Client: The target is an AsnC family transcriptional regulator from a Chloroflexota bacterium. Its site comprises a strand running into the chain's tail, with a neighboring strand and helix.

Target: MRGYVLVGTDVGAARGVTKGLERIETEHCKILSVDTVTGQYDVIVQLEAASLDELGRAITEDVATINGVVSTLTCLVVNLS

Starting minibinder: SNEAEDDAMIESILERFDAAVEAGRRRGDPGEILLEVDDEQLAFLARAASFIKDRLRRRPSSNPEARARFLEFLDEIEQ

Predicted structure:
């Protein structure tokens, strides 16, 4: 199960949050990429997990807990082919 | 559980799924789509995929192809 998590941060916190996301070591998921962006959200992290339940745990326990994270929105990858 | 709340949650997720499929068709990109979900919708999908499938099968659909693809996605969640 693969997904993108759109991360909103405190003002001036985007670089620190990006570094925190890059350093995640968890059994719930694999971090595929982390990008600082502009717009409504500040950081985009791509995750891969064994199940949707494990993906949800990674977001709640490992992503949302990083200092400076104020909101998350998940985009699940769905294969239509 | 509250059936009205569960049905509202299913409708919300299905609306997002249908919109994402339509956007992909307009772009000529029928491959992967991104289903936008909040934390509550994500948790509901993770715990209730079988229930969602049963509810969708009871309801008429104006887009049977999209429903079939969403049912396949729910099957994958359960595996």
């Amino acid at each position: 199960m693969r997904g993108y998590v759109l991360v909103g941060t405190d003002v001036g916190a985007a670089r620190g949050v990006t570094k925190g996301l890059e350093r995640i070591e968890t059994e719930h998921c694999k971090i595929l990429s982390v990008d600082t962006v502009t717009g409504q959200y500040d950081v985009i992290v791509q995750l891969e997990a064994a199940s949707l339940d494990e993906l949800g745990r990674a977001i709640t326990e490992d992503v949302a807990t990083i200092n400076g994270v104020v909101s998350t929105l998940t985009c699940l990858v769905v294969n239509l082919s | 559980s509250n059936e009205a709340e569960d049905d509202a949650m299913i409708e919300s997720i299905l609306e997002r799924f249908d919109a994402a499929v339509e956007a992909g068709r307009r772009r000529g990109d029928p491959g992967e789509i991104l289903l936008e979900v909040d934390d509550e919708q994500l948790a509901f999908l993770a715990r209730a995929a079988s229930f969602i499938k049963d509810r969708l099968r009871r309801r008429p659909s104006s887009n049977p192809e999209a429903r079939a693809r969403f049912l396949e996605f729910l099957d994958e969640i359960e595996q």

How do they meet?

Consultant: All structures and outcomes here are computed predictions, with no binding measured. The binder's strand pairs, backbone to backbone, with target T74, L76 and V78, while its helices cover target L52, L76, V78 and L80. Each candidate carries binder substitutions made on the template, the best design so far.

Client: What about E32R+V37P+F73W? E32 forms a salt bridge with target R2, V37 pairs with target T74, and F73 rests on target V78.

Consultant: Predicted affinity is far lower, and no reliable pose emerges. Proline lacks the amide hydrogen used in strand pairing, and arginine probably repels target R2, but their effects are not separated.

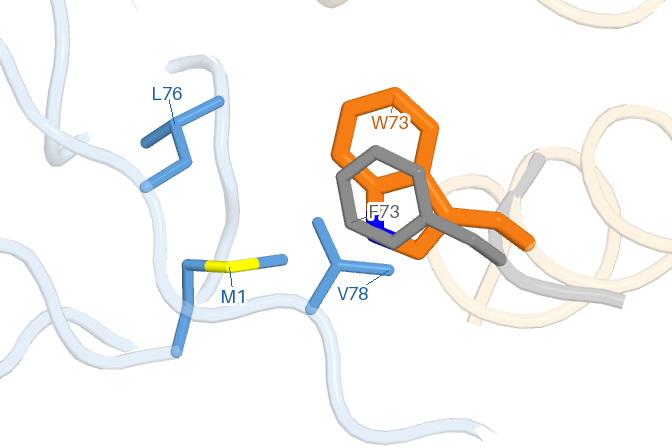
F73W beside target M1, L76 and V78, with the old side chain gray, the new orange and target residues blue. Only one of the repeated predictions is pictured each time, with dashes for its possible hydrogen bonds; the text goes by what most predictions agree on, which may be fewer bonds.

Client: And I33L+L35V+E36A, along the strand? I33 and L35 pair with target V78 and L76, respectively, and E36 touches target L73 and C75.

Consultant: The modelled interface improves, and this becomes the template. Pairing persists, V35 takes over packing against target V78 from position 33, and A36 retains target L73. Valine's preference for strands may help, though no substitution is isolated.

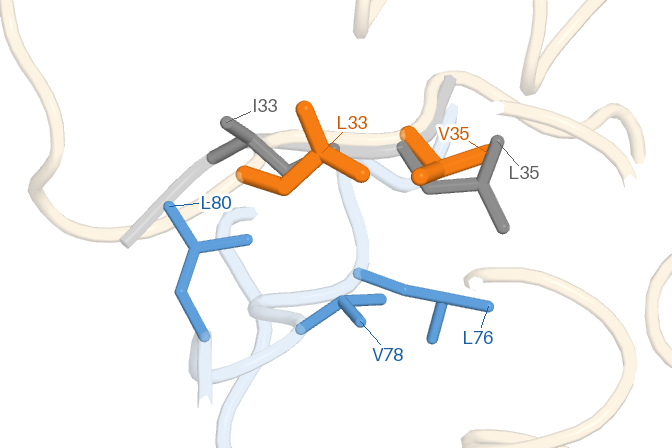
I33L+L35V with target L76, V78 and L80.

Client: How does E22A+E65R+R69E fare? Of these helical positions, only R69 steadily touches the target, at L80.

Consultant: It scores level with the template, which stays. E69 merely grazes target N79, L80 and S81, and the others make no steady contact, suggesting the arginine is dispensable.

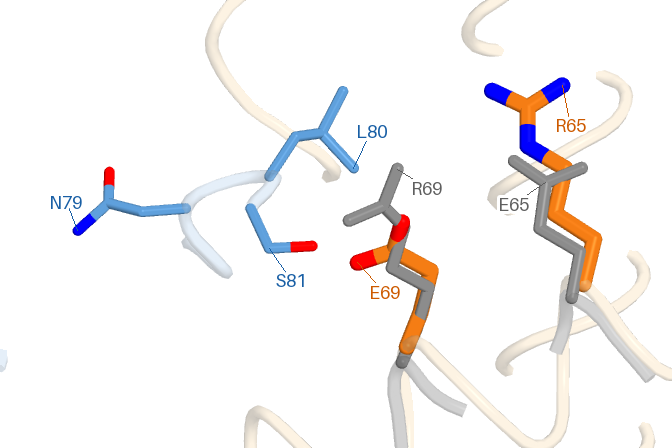
E65R+R69E near target N79, L80 and S81.

Client: Consider L34G+D39N+L45Y. L34 lies against target Y4 and V77; in the second helix, D39 hydrogen-bonds to target T72 and L45 skims target L52 and L76.

Consultant: The calculation strongly disfavors it and cannot place the binder reliably. Glycine removes a hydrophobic side chain and may loosen the strand, although the helical substitutions could also contribute.

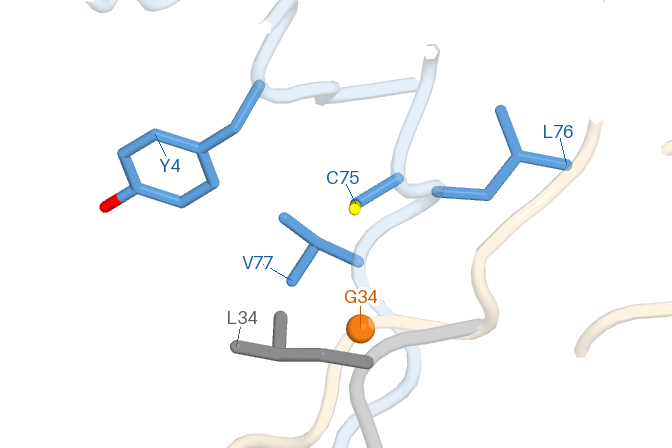
L34G with target Y4, C75, L76 and V77.

Client: What of G24A+E65R+R69E? G24, in the first helix, and E65 have no steady target contact; R69 touches target L80.

Consultant: This is a better predicted binder and becomes the template. E69 touches target L80 and hydrogen-bonds to target S81, while R65 brushes that same leucine. Since E65R+R69E gives no gain alongside E22A, G24A plausibly helps by steadying its helix.

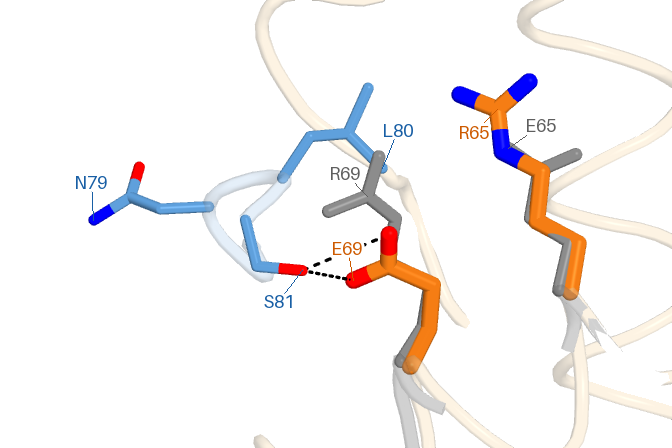
E65R+R69E beside target N79, L80 and S81.

Client: And S12A+E15A+A49P, at helical positions without steady target contacts?

Consultant: Predicted affinity is essentially unchanged, so the template stays. The new residues also sit outside the interface, which may explain why even proline is tolerated.

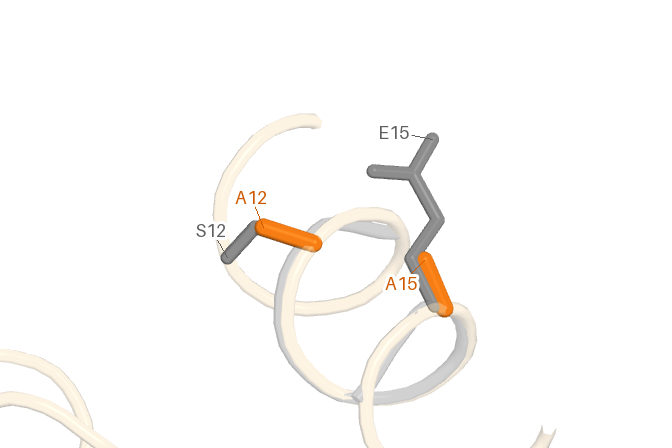
S12A+E15A, with no target residue near enough to draw.

Client: What happens with L45G+E69Q+I77T? L45 grazes target L52 and L76, E69 meets target L80 and S81, and I77, in the third helix, covers target L52.

Consultant: It scores far below the template, with no dependable pose. Losing leucine and isoleucine may weaken both the binder's core and its hydrophobic cover over target L52.

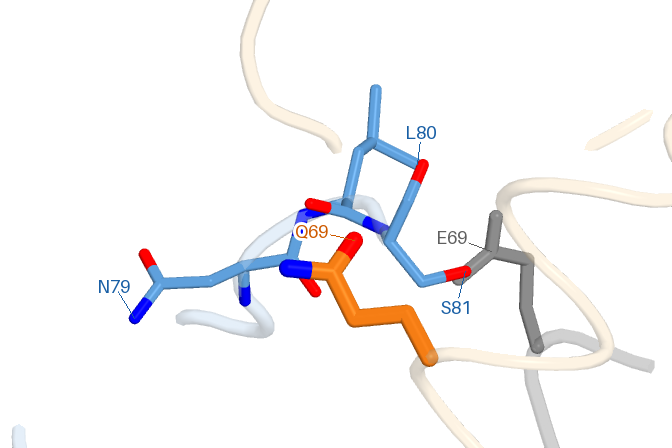
E69Q laid onto the template's pose, near target N79, L80 and S81.

Client: How about D39E+E72M+F73V? D39 bonds to target T72, E72 touches target S81, and F73 spans target M1, L76 and V78.

Consultant: The modelled interface deteriorates sharply. E39 still bonds to target T72, but M72 has no steady contact and V73 reaches only target V78, which loses packing from binder F17, L33 and V35. Valine is probably too small to support this hydrophobic cluster.

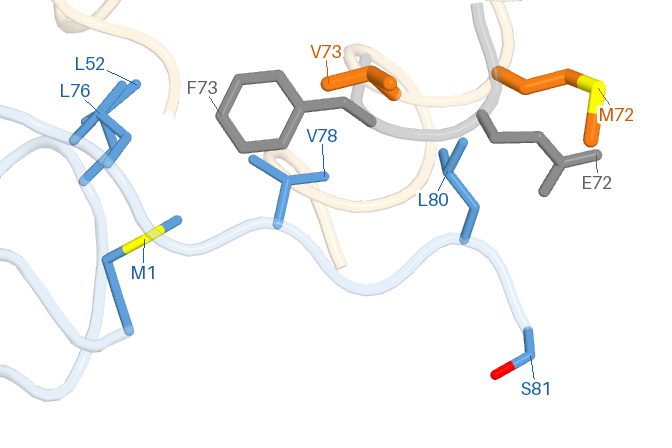
E72M+F73V with target M1, L52, L76, V78, L80 and S81.

Client: And L33F+V37P+E69D? L33 lies on target V78 and L80, V37 pairs with target T74, and E69 bonds to target S81.

Consultant: It is a much poorer predicted binder, without a trustworthy pose. Both candidates containing V37P behave this way, which suggests disrupted strand pairing without proving it.

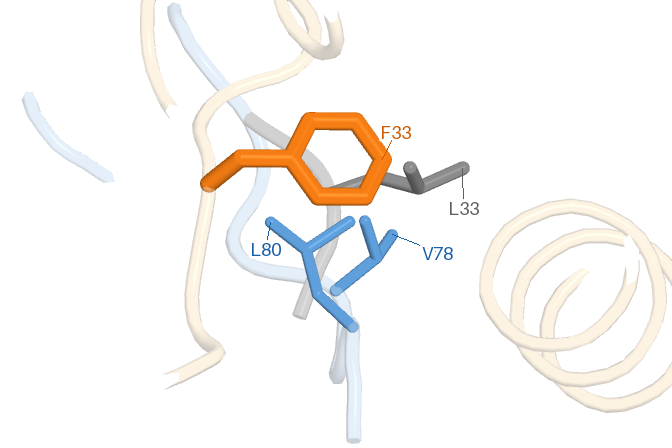
L33F beside target V78 and L80.

Client: What about F17I+E32K+F73A? Both phenylalanines touch target V78, and E32 pairs its charge with target R2.

Consultant: Predicted affinity is much lower. I17 and A73 lack steady contacts, K32 puts positive charge beside target R2, and binder L42 loses target L52 and L76. Repulsion and lost hydrophobic packing probably combine.

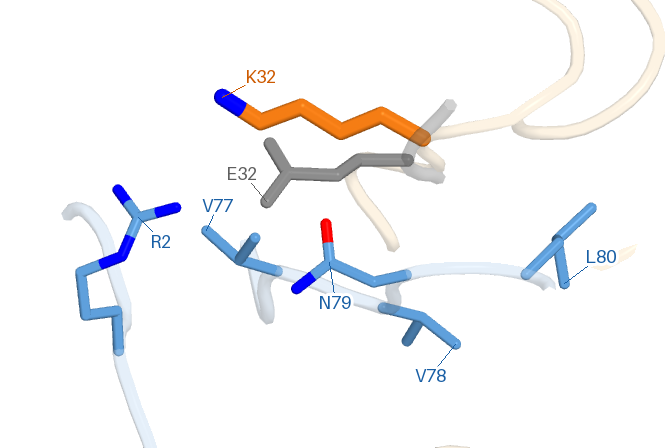
E32K with target R2 and V77 through L80.

Client: Take L33I+E69R+F73L. L33 touches target V78 and L80, E69 target L80 and S81, and F73 target M1, L76 and V78.

Consultant: The calculation has no clear preference, and the template stays. I33 preserves the contacts, but L73 reaches only target M1, and binder F17 and V35 leave target V78. New hydrogen bonds from binder R65 and R69 to the target tail's backbone may compensate.

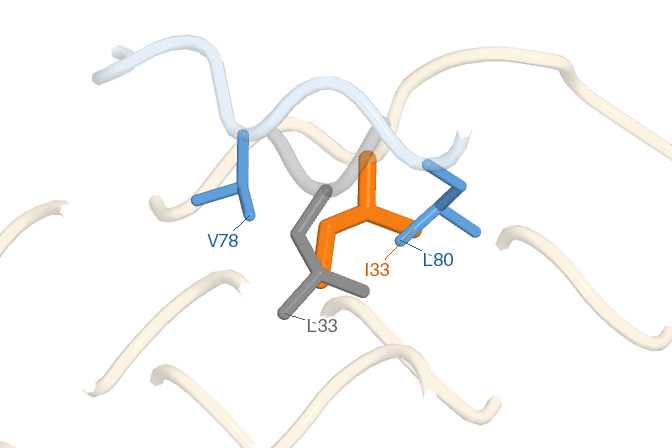
L33I against target V78 and L80.

Client: How does G31V+E32W+V37F do? G31, in the loop, bonds to target L80's backbone, E32 bridges to target R2, and V37 touches target T74 and L76.

Consultant: It scores below the template. Backbone pairing survives, but the salt bridge disappears, as do hydrogen bonds to target T72 and S81. F37 packs only against target L76. Aromatic bulk seems a poor exchange for those polar contacts.

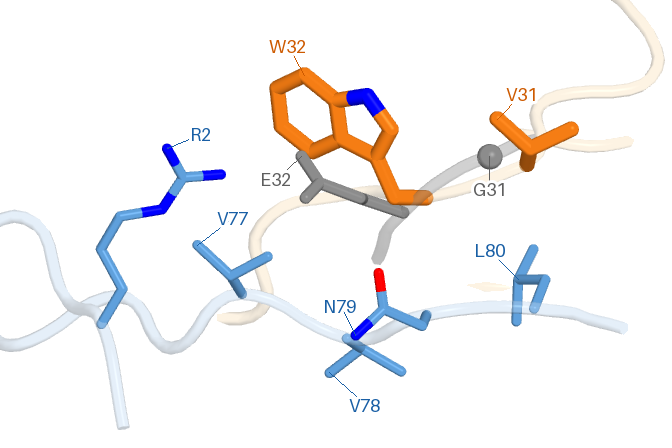
G31V+E32W near target R2 and V77 through L80.

Client: And G31M+L34Y+V35L? G31 pairs with target L80, L34 covers target Y4 and V77, and V35 touches target V78.

Consultant: The modelled interface deteriorates. M31 bonds to target N79 instead, Y34 loses target Y4, and L35 packs against target L76. Binder E32 also loses its salt bridge, so the larger residues may shift the strand.

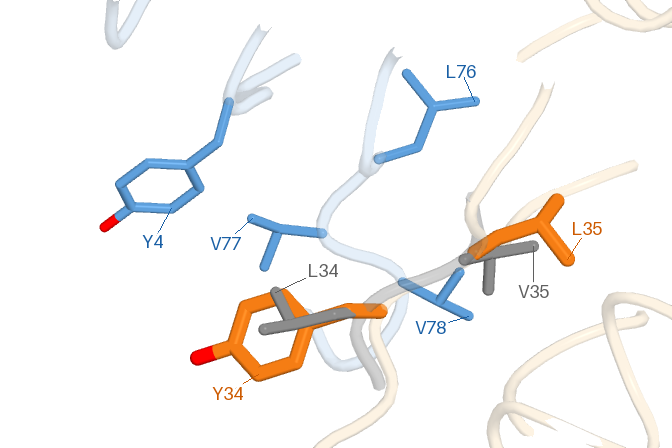
L34Y+V35L with target Y4, L76, V77 and V78.

Client: What of L33I+V35L+E69R, all starting residues? L33 and V35 currently touch target V78, and E69 bonds to target S81.

Consultant: This is a poorer predicted binder. I33 keeps its contacts and R69 bonds to target L80's backbone, but L35 misses target V78. Because L33I+E69R is tolerated alongside F73L, V35L is the likeliest cause.

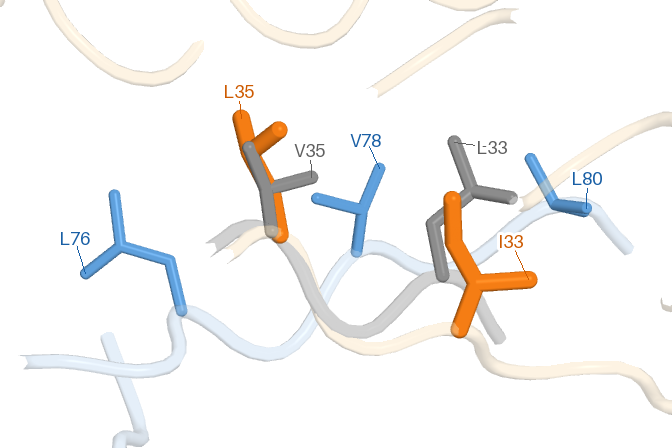
L33I+V35L beside target L76, V78 and L80.

Client: Consider P30V+E32H+E72T. Loop residue P30 has no steady contact, E32 meets target R2 and V77, and E72 touches target S81.

Consultant: Predicted affinity is about the same, leaving the template in place. V30 grazes target L80, H32 retains target V77, and T72 retains target S81. The salt bridge is gone, so it appears not to be essential.

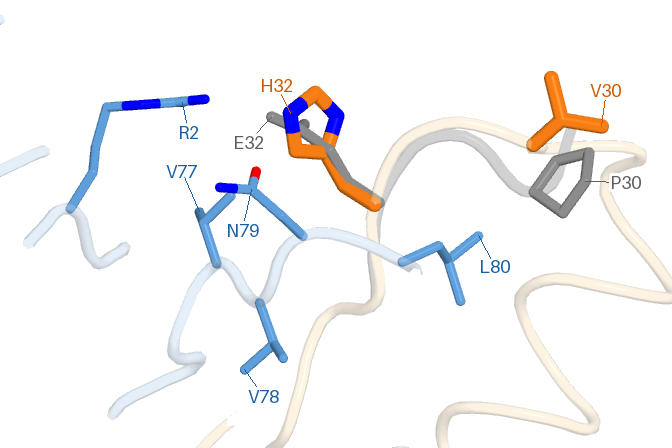
P30V+E32H with target R2 and V77 through L80.

Client: And E32Q+L33K+F73A? E32 bridges to target R2, while L33 and F73 both cover target V78.

Consultant: It is heavily disfavored by the calculation, and its placement is uncertain. Adding charge to the hydrophobic cluster while removing an aromatic ring probably disrupts it.

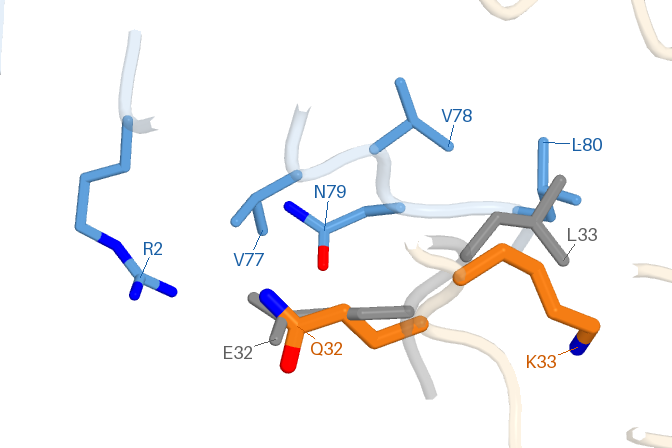
E32Q+L33K near target R2 and V77 through L80.

Client: How about E32R+A36E+E69R? The old residues contact target R2, L73 and S81, respectively.

Consultant: Predicted affinity is lower. R32 sits near target R2, E36 touches target C75 instead, and R69 lacks the bond to target S81. Binder F17 and L34 also lose target V78 and Y4, respectively. Like charges plausibly unsettle the strand.

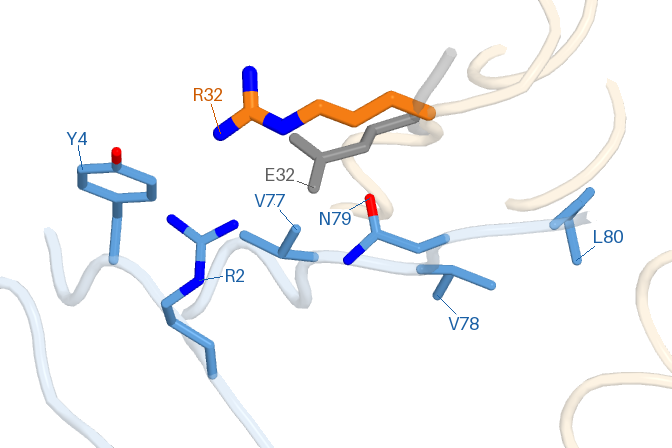
E32R with target R2, Y4 and V77 through L80.

Client: What about E32Q+A36I+A46L? E32 meets target R2 and V77, A36 touches target L73, and A46, in the second helix, touches target L52.

Consultant: It scores far below the template. Q32 trades the salt bridge for a hydrogen bond to target N79, I36 adds target C75, and L46 keeps target L52. Yet packing on target Y4 and V78 is lost elsewhere, perhaps because replacing the alanines with bulkier residues displaces the binder.

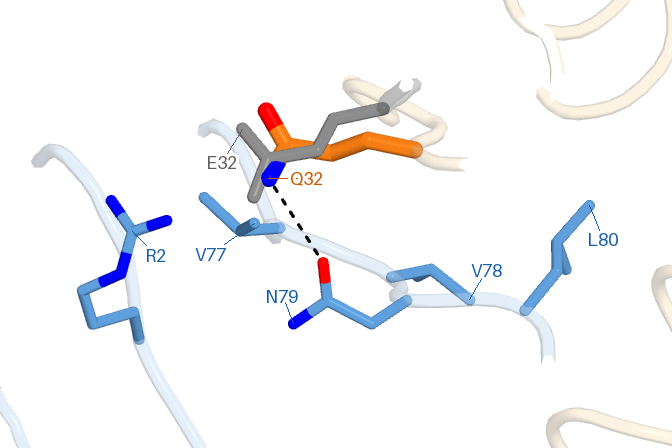
E32Q beside target R2 and V77 through L80.

Client: Which design is best overall?

Consultant: The template carrying G24A+I33L+L35V+E36A+E65R+R69E is a far better predicted binder than the start, with a confidently modelled interface.

Its sequence: SNEAEDDAMIESILERFDAAVEAARRRGDPGELLVAVDDEQLAFLARAASFIKDRLRRRPSSNPRARAEFLEFLDEIEQ

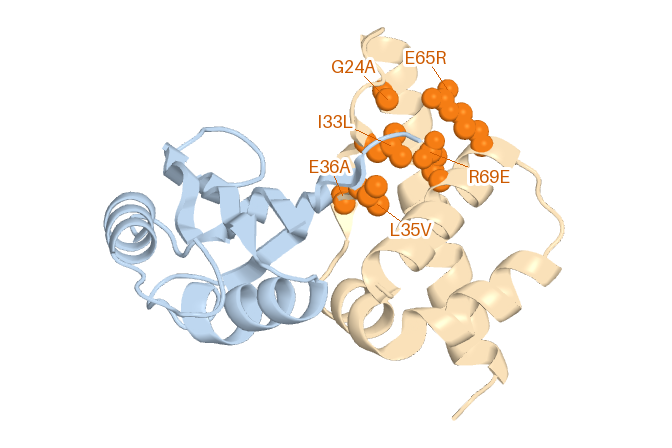
The whole final complex, target pale blue and binder pale orange, with side chains differing from the start as orange spheres.

Client: What does this target want from a binder?

Consultant: The predictions favor unbroken backbone pairing from binder positions 31 to 37 along target T74 to L80. On the binder, they favor leucine or isoleucine at 33, leucine at 34, and valine at 35 and 37. Large hydrophobic residues at 17 and 73 surround target V78, while binder L42, A46 and I77 cover target L52. Glutamate at 32 complements target R2, though histidine is tolerated, and 69 accepts glutamate or arginine beside the target's tail.

Since substitutions come in groups, the warnings are inferences. The predictions disfavor proline or glycine within the binder's strand, positive charge at 32 or 33, small residues at 73, and added bulk across 31 and 35 to 37 or at 46.